Side-chain swaps in an antibody against a zinc ribbon protein

The starting design was an antibody Fv set against a TFIIB-type zinc ribbon-containing protein from Methanomicrobia. All structures and gains or losses in binding were computed, and none was checked by measurement.

Target: MEEDFSIEPDEKMIKVCPVCGNSDLYYEAGGYMGMVYHCKNCGYIGSLVVEANEEMIKKIKEDYRSEKDKKNE

Starting design: VH: QVQLVQSGAEVKKPGASVKVSCKASGYNFTRLIFNWVRQAPGQGLEWIGWIFALIGRAKYNEKFKGRVTMTRDTSISTAYMELSRLRSDDTAVYYCATRPVSPNNYGQYWGQGTLVTVSS VL: DIQMTQSPSSLSASVGDRVTITCKASQNVFRFLAWFQQKPGKAPKALIYSATSLSSGVPSRFSGSGSGTDFTLTISSLQPEDFATYYCQQSGGQRVTFGQGTKLEIK

Co-folded model of the target and the binder:
Amino acid sequence: MEEDFSIEPDEKMIKVCPVCGNSDLYYEAGGYMGMVYHCKNCGYIGSLVVEANEEMIKKIKEDYRSEKDKKNE
Amino acid sequence: QVQLVQSGAEVKKPGASVKVSCKASGYNFTRLIFNWVRQAPGQGLEWIGWIFALIGRAKYNEKFKGRVTMTRDTSISTAYMELSRLRSDDTAVYYCATRPVSPNNYGQYWGQGTLVTVSS
Amino acid sequence: DIQMTQSPSSLSASVGDRVTITCKASQNVFRFLAWFQQKPGKAPKALIYSATSLSSGVPSRFSGSGSGTDFTLTISSLQPEDFATYYCQQSGGQRVTFGQGTKLEIK
Repeated sequence: MEEDFSIEPDEKMIKVCPVCGNSDLYYEAGGYMGMVYHCKNCGYIGSLVVEANEEMIKKIKEDYRSEKDKKNE
Repeated sequence: QVQLVQSGAEVKKPGASVKVSCKASGYNFTRLIFNWVRQAPGQGLEWIGWIFALIGRAKYNEKFKGRVTMTRDTSISTAYMELSRLRSDDTAVYYCATRPVSPNNYGQYWGQGTLVTVSS
Repeated sequence: DIQMTQSPSSLSASVGDRVTITCKASQNVFRFLAWFQQKPGKAPKALIYSATSLSSGVPSRFSGSGSGTDFTLTISSLQPEDFATYYCQQSGGQRVTFGQGTKLEIK
């Protein structure tokens, strides 16, 4: 059992894209245990999602924007 | 592109702890996921866990849960794996391996390995 | 827990041979499968990612195929430097699992 992504009683966690931090994800059906997550915001496709609180989501989003800004320079 | 340089070999006694470091360069450290993998002499590869450098979230193989801790220090672009209550069957080469977190999740890069020997 | 089973565990082959190594997952891992080459005393080296995509700098004689649960690594014309141990790795879940390895020896 994976407890690293479990919701603690006093802390809210949601599943977000590890690339951009957005929660607008959809799932590709694959049987009992297989999932493919698609991020509608940045186009990430993968099996990994991150359970994150507001502070972590903010960090992911800020880091994503910073990477995009460097690319536009 | 990504380069990973690990700390040197260690000799430990049973019951001790070891902390292996993995310094990354050539990519934005916070955009990396670090896997830790070990290989006992003459054996295959065994996954220990991973850590997402940006937020410090980790996932561990159940076999090691309670004995392993993965951390990082973003100021020096370094990931760490600490294994406690060492036993002789923890003798192995410990690897860090990483890949960029990107929309098209490509490529994996490996450190040179760190031999940890646990003996009386 | 997703188990990865490689076949064969070892094989002997000659330079110029076509070699196939298979990897079977206990559950659907989609295309989230990678192949690695490891030579004695060295860290593993990435060969294939996403089941079929060739990693940078890897010779075109290496190819991967499959999706879901059944995967194959093919070396179309074996070279002397290809004698090594090969591992598959799944990342289709939140955990990573390796196959037990396939040792490729010179005949």

Numbering runs sequentially along each chain. Heavy-chain CDR-H1 and CDR-H2 leaned on a target helix, where Arg31 formed a salt bridge with the target's Asp63, while CDR-H3 covered the target's Pro18 and Val19. The light-chain loops lay across the target's Gly30 to Val36 and Gly46 to Leu48. Each mutant was built on the best design so far, the baseline, and compared with it.

1. Light-chain F32Y added a hydroxyl to a CDR-L1 ring resting on the target's Val36, Gly46 and Ser47. The mutant ranked lower. Tyr32 lost Gly46, and light-chain Phe30 traded target Gly30 and Val36 for Met33. The hydroxyl found no partner and may have disturbed the local packing.

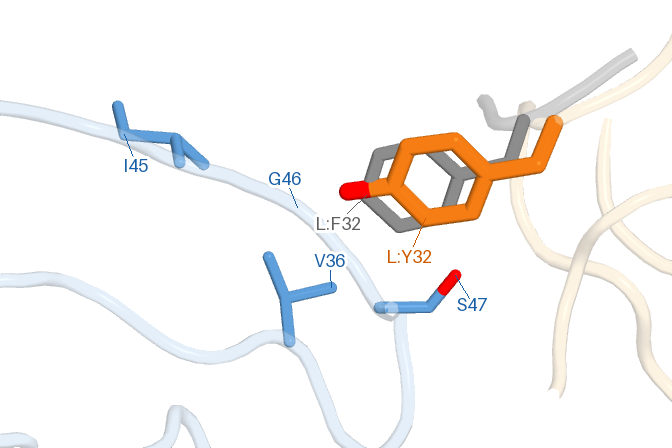
Light-chain F32Y by target Val36, Gly46 and Ser47, with the old side chain gray, the new orange and the target blue. Only one of the repeated predictions is pictured each time, with dashes for its possible hydrogen bonds; some don't hold up in repeat predictions, and the text doesn't count them.

2. Heavy-chain W50S, R57K and P103G came with light-chain F32S. The old residues touched, respectively, the target's Leu48, Met56, Val19 and the patch around Val36. This mutant was predicted to bind worse. The pose shifted, and although Lys57 hydrogen-bonded to the target's Glu51 backbone, the other new residues made no lasting contact. Removing so much nonpolar surface probably hurt.

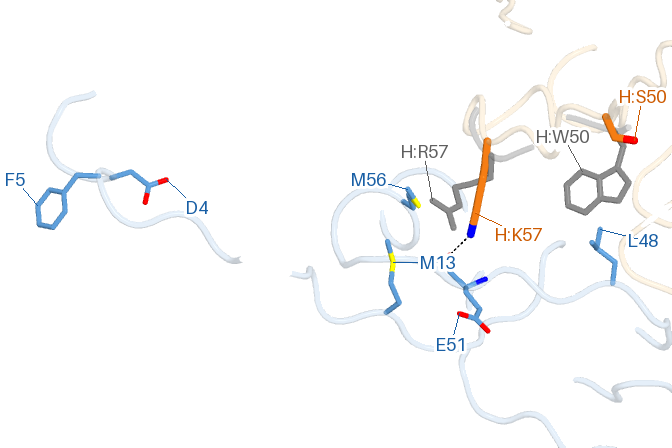
Heavy-chain R57K and W50S near target Leu48, Glu51 and Met56.

3. Heavy-chain F52M replaced a CDR-H2 ring lying against the target's Pro18, Val50 and Ile60. The mutant was expected to be a stronger binder and became the baseline. Met52 kept Pro18 and Val50 but released Ile60, while heavy-chain Ile55 reached target Lys59 and light-chain Gln27 bonded to the target's Tyr32 backbone. Other contacts vanished, so a better overall fit was only a possible explanation.

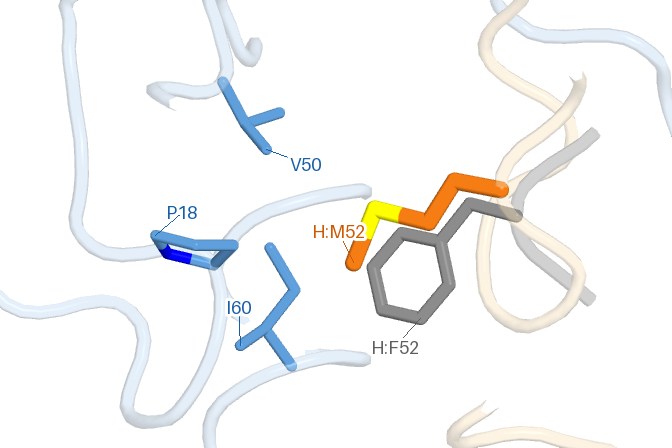
Heavy-chain F52M among target Pro18, Val50 and Ile60.

4. Light-chain G92L put a side chain on a CDR-L3 glycine whose backbone hydrogen-bonded to that of target Met35. It ranked far lower, and no reliable pose emerged, leaving no contacts to explain why.

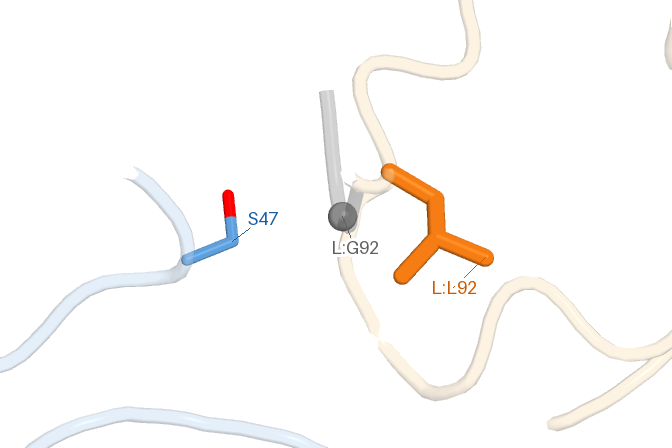
Light-chain G92L near target Ser47.

5. Light-chain G92L returned alongside heavy-chain L54H and G56D. In CDR-H2, Leu54 had rested on the target's Ile60 and Asp63, and Gly56 had grazed its Ser6. Predicted binding was far worse, with the placement uncertain. Since G92L alone had done the same, the other swaps could not be judged.

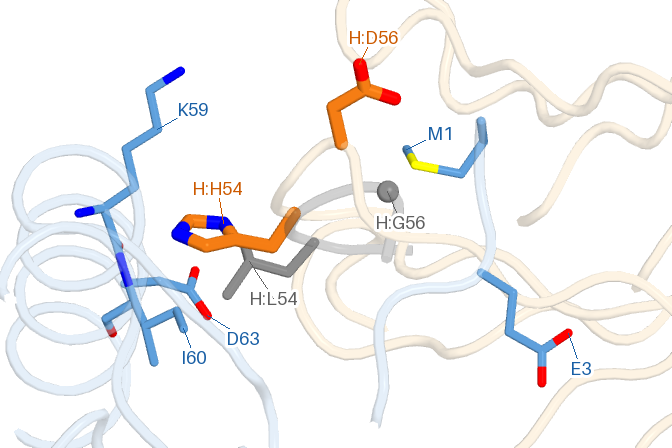
Heavy-chain L54H and G56D with target Glu3, Lys59, Ile60 and Asp63.

6. This mutant combined heavy-chain L54P and S102K with light-chain N28Q and G93R. Leu54 lay on the target helix, Ser102 brushed target Val19, Asn28 shared a backbone hydrogen bond with target Gly30, and Gly93 skimmed target Met33, Gly34 and Ser47. It was expected to be a much weaker binder and had no dependable pose. Proline may have distorted CDR-H2, or the long charged side chains may have lacked room.

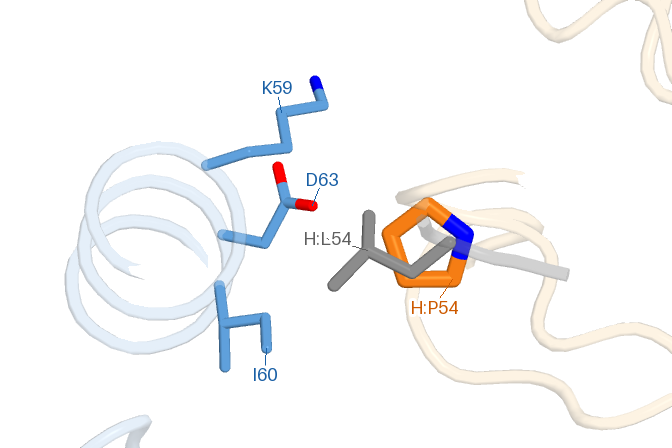
Heavy-chain L54P beside target Lys59, Ile60 and Asp63.

7. Heavy-chain W50V and L54W were paired with light-chain Q27F and Q94Y. Trp50 and Gln94 had flanked target Leu48, and Leu54 had met the helix. Gln27 had bonded to the target backbone at Tyr32 and Met33, and Gln94 at Ser47. The mutant ranked far lower and could not be placed with confidence. Trading glutamines for rings plausibly sacrificed those bonds, though no swap was isolated.

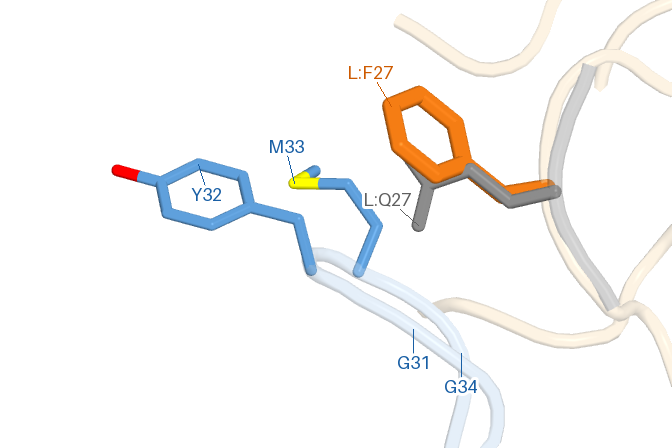
Light-chain Q27F, overlaid on the baseline pose, by target Tyr32 and Met33.

8. Heavy-chain T30N, M52Y and P103K changed a hydrogen-bond partner of target Asp63, the residue on target Pro18 and Val50, and a CDR-H3 proline on target Tyr44. The mutant was predicted to bind better and took over as the baseline. Asn30 only grazed Asp63, but Tyr52 kept the packing and bonded to the Pro18 backbone. Lys103 bonded to the target's Cys42 backbone, and heavy-chain Arg31 to that of Pro18 and Val19. Satisfying exposed backbone groups likely helped, with the credit belonging to the set.

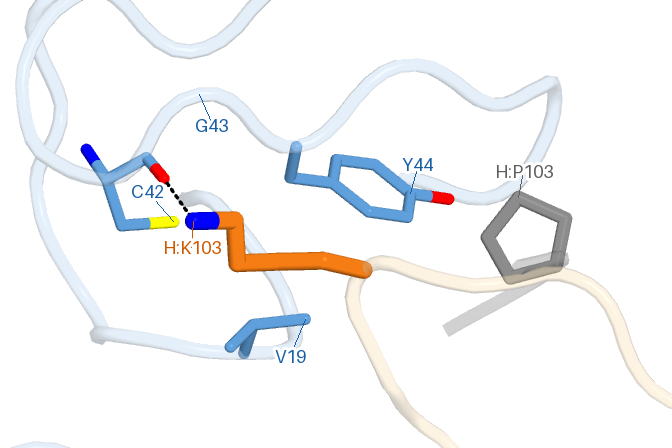
Heavy-chain P103K near target Cys42 and Tyr44, with the old binder overlaid on the new pose.

9. Light-chain N28R, F30L and F32G remodelled CDR-L1. Asn28 had held target Gly30, Phe30 had covered the target's Glu28 to Gly30, Met35 and Val36, and Phe32 its Val36, Gly46 and Ser47. The ranking was about unchanged, so the baseline stayed. In a shifted pose, Gly32 had no steady contact, but Arg28 bonded to the target's Gly31 backbone, Leu30 met target Tyr32 and Met33, and light-chain Arg31 covered Val36. New contacts apparently offset the old.

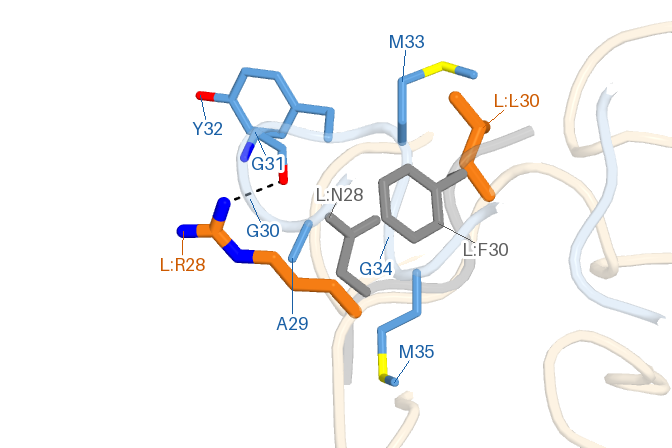
Light-chain F30L and N28R along the target loop from Ala29 to Met35.

10. Heavy-chain I33M, Y52D and L54I came with light-chain G92T. The original residues engaged, in order, the target's Leu48, Pro18 and Val50, Ile60 and Asp63, and Met35 backbone. Binding was predicted to be far worse, and no trustworthy pose appeared. A charged aspartate on the nonpolar Pro18 and Val50 was one plausible cause.

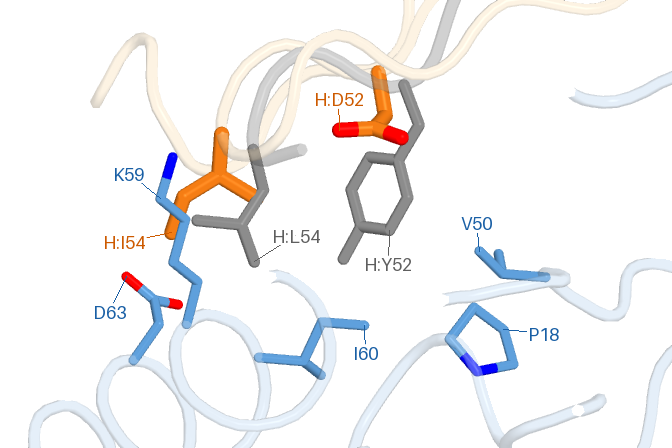
Heavy-chain L54I and Y52D, overlaid on the baseline pose, near target Pro18, Val50 and Ile60.

11. Heavy-chain Y52M, L54I and R57G joined light-chain S91D. Tyr52 and Leu54 sat as before, Arg57 touched the target's Met13, Met56 and Glu51 backbone, and Ser91 bonded through its backbone to target Ser47. The mutant ranked lower. The pose moved, with Ile54 still on the helix and Asp91 still holding Ser47. Met52 lacked the bond to Pro18 and Gly57 made no stable contact, losses that probably contributed.

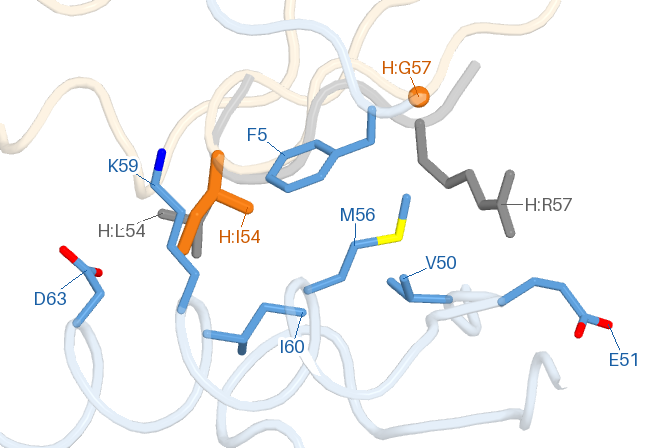
Heavy-chain L54I and R57G with target Glu51, Met56, Ile60 and Asp63.

12. Heavy-chain N28T, R31V and V101I accompanied light-chain G93T. Asn28 had bonded to target Glu67, and Arg31 to Asp63 and the backbone of Pro18, Val19 and Ile60. Val101 had covered target Pro18 and Val19, while Gly93 made only glancing contacts. A much weaker binder was expected. In the altered pose, Ile101 packed on target Pro18 and Leu48 and Thr93 bonded to target Ser47, but Thr28 and Val31 hardly reached the helix. Losing the arginine's salt bridge and hydrogen bonds seemed the likeliest cause.

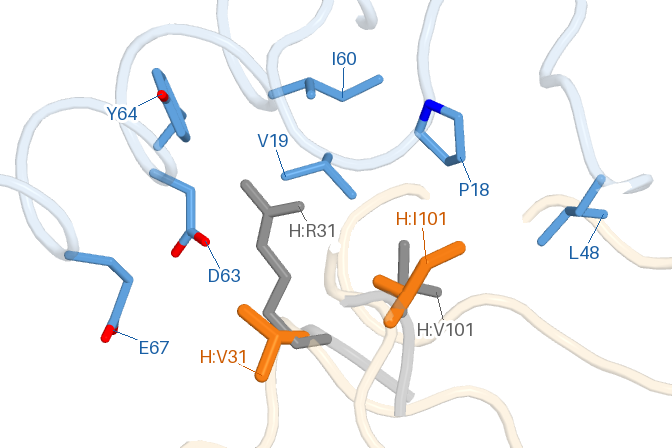
Heavy-chain R31V and V101I near target Pro18, Val19, Leu48 and Asp63.

13. Heavy-chain R57K, alone, shortened the residue touching the target's Met13, Met56 and Glu51 backbone. Predicted binding was essentially the same, and the baseline stood. Lys57 kept Glu51 and Met56, suggesting that Met13 added little.

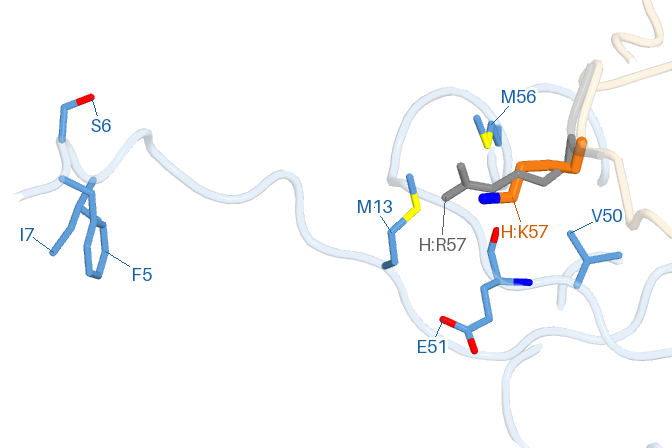
Heavy-chain R57K among target Met13, Glu51 and Met56.

14. Light-chain G92L was tried on the current baseline, where Gly92 still bonded to the target's Met35 backbone. It ranked about level and was not kept. Leu92 packed on target Gly34 and Met35, perhaps compensating for the lost bond and for light-chain Phe30 leaving Met35. The contrast with mutant 4 suggested that this swap depended on the rest of the design.

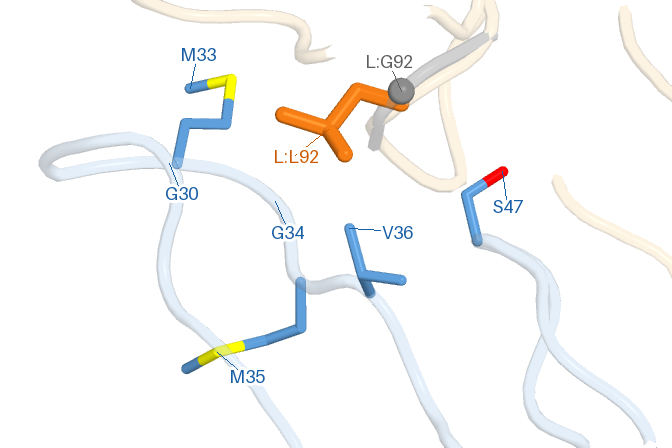
Light-chain G92L against target Gly34 and Met35.

15. Light-chain G92L and heavy-chain R57K were combined with heavy-chain N28S and I33L, which altered CDR-H1 residues touching target Glu67 and Leu48. This mutant was expected to be a stronger binder and became the baseline. Lys57 and Leu92 sat as they had singly, while Ser28 and Leu33 scarcely touched the target. Heavy-chain Val101 moved from target Val19 to Leu48, Leu54 gained target Lys59, and Lys103 lost its bond to target Cys42. The contacts did not clearly account for the gain.

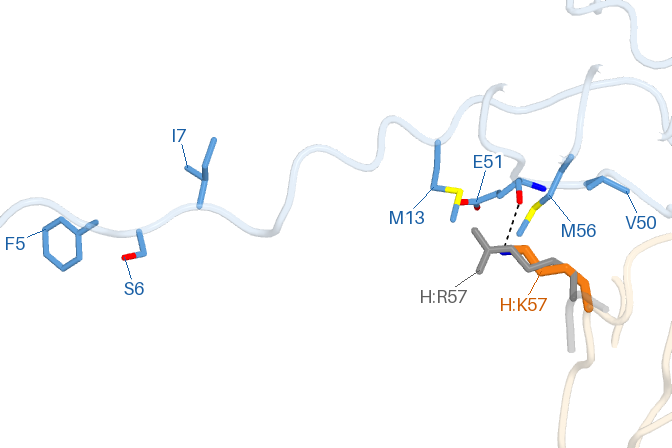
Heavy-chain R57K beside target Val50, Glu51 and Met56.

16. Heavy-chain K57R came with light-chain F30Y and L92S. Lys57 had held the target's Glu51 and Met56, Phe30 its Ala29, Gly30 and Val36, and Leu92 its Gly34 and Met35. The mutant was predicted to bind worse. Arg57 regained target Met13 and Tyr30 bonded to the target's Met33 backbone, but the pose shifted, Ser92 made only faint contact, and light-chain Ile2 and Gln27 released Met33. A looser hold on this loop was probably responsible.

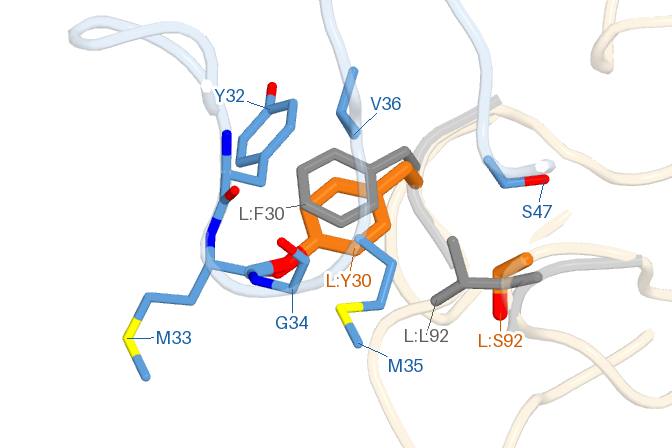
Light-chain F30Y and L92S by target Met33 to Val36, with the old binder overlaid on the new pose.

The best design was mutant 15, which had a confidently modelled interface and ranked far higher than the start. It carried heavy-chain N28S, T30N, I33L, F52Y, R57K and P103K, plus light-chain G92L.

Final design: VH: QVQLVQSGAEVKKPGASVKVSCKASGYSFNRLLFNWVRQAPGQGLEWIGWIYALIGKAKYNEKFKGRVTMTRDTSISTAYMELSRLRSDDTAVYYCATRPVSKNNYGQYWGQGTLVTVSS VL: DIQMTQSPSSLSASVGDRVTITCKASQNVFRFLAWFQQKPGKAPKALIYSATSLSSGVPSRFSGSGSGTDFTLTISSLQPEDFATYYCQQSLGQRVTFGQGTKLEIK

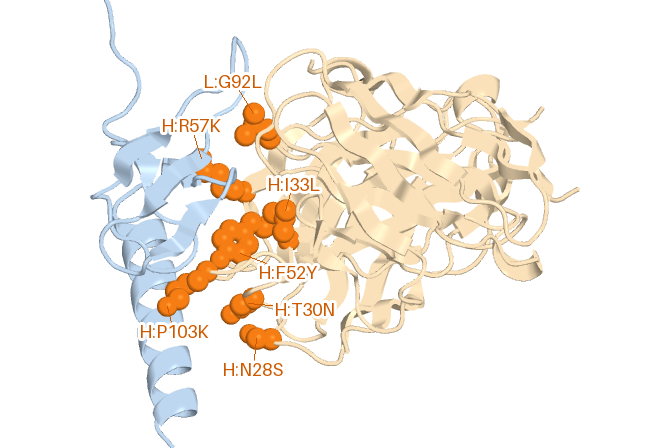
The final complex, with the target pale blue, the binder pale orange and the changed side chains as orange spheres.

For this target, the predictions favored nonpolar packing edged with hydrogen bonds to exposed backbone. On the heavy chain, that meant Arg31 bridging target Asp63 and the Pro18 loop, Tyr52 covering and bonding to Pro18, and lysine or arginine at 57 reaching the Glu51 backbone. Trp50 and Val101 on target Leu48, and Leu54 and Ile55 on the helix, supplied the packing.

On the light chain, they favored Gln27 along the backbone of target Tyr32 and Met33, phenylalanines at 30 and 32 over Val36, and the backbone of 91 bonded to Ser47. Leucine at 92 suited only the later designs, and CDR-L1 tolerated one alternative arrangement.

The predictions argued against tyrosine at light-chain 32 and against replacing heavy-chain Arg31, Trp50 or Leu54 or putting an acid at 52, though those heavy-chain warnings all rested on swaps made in groups.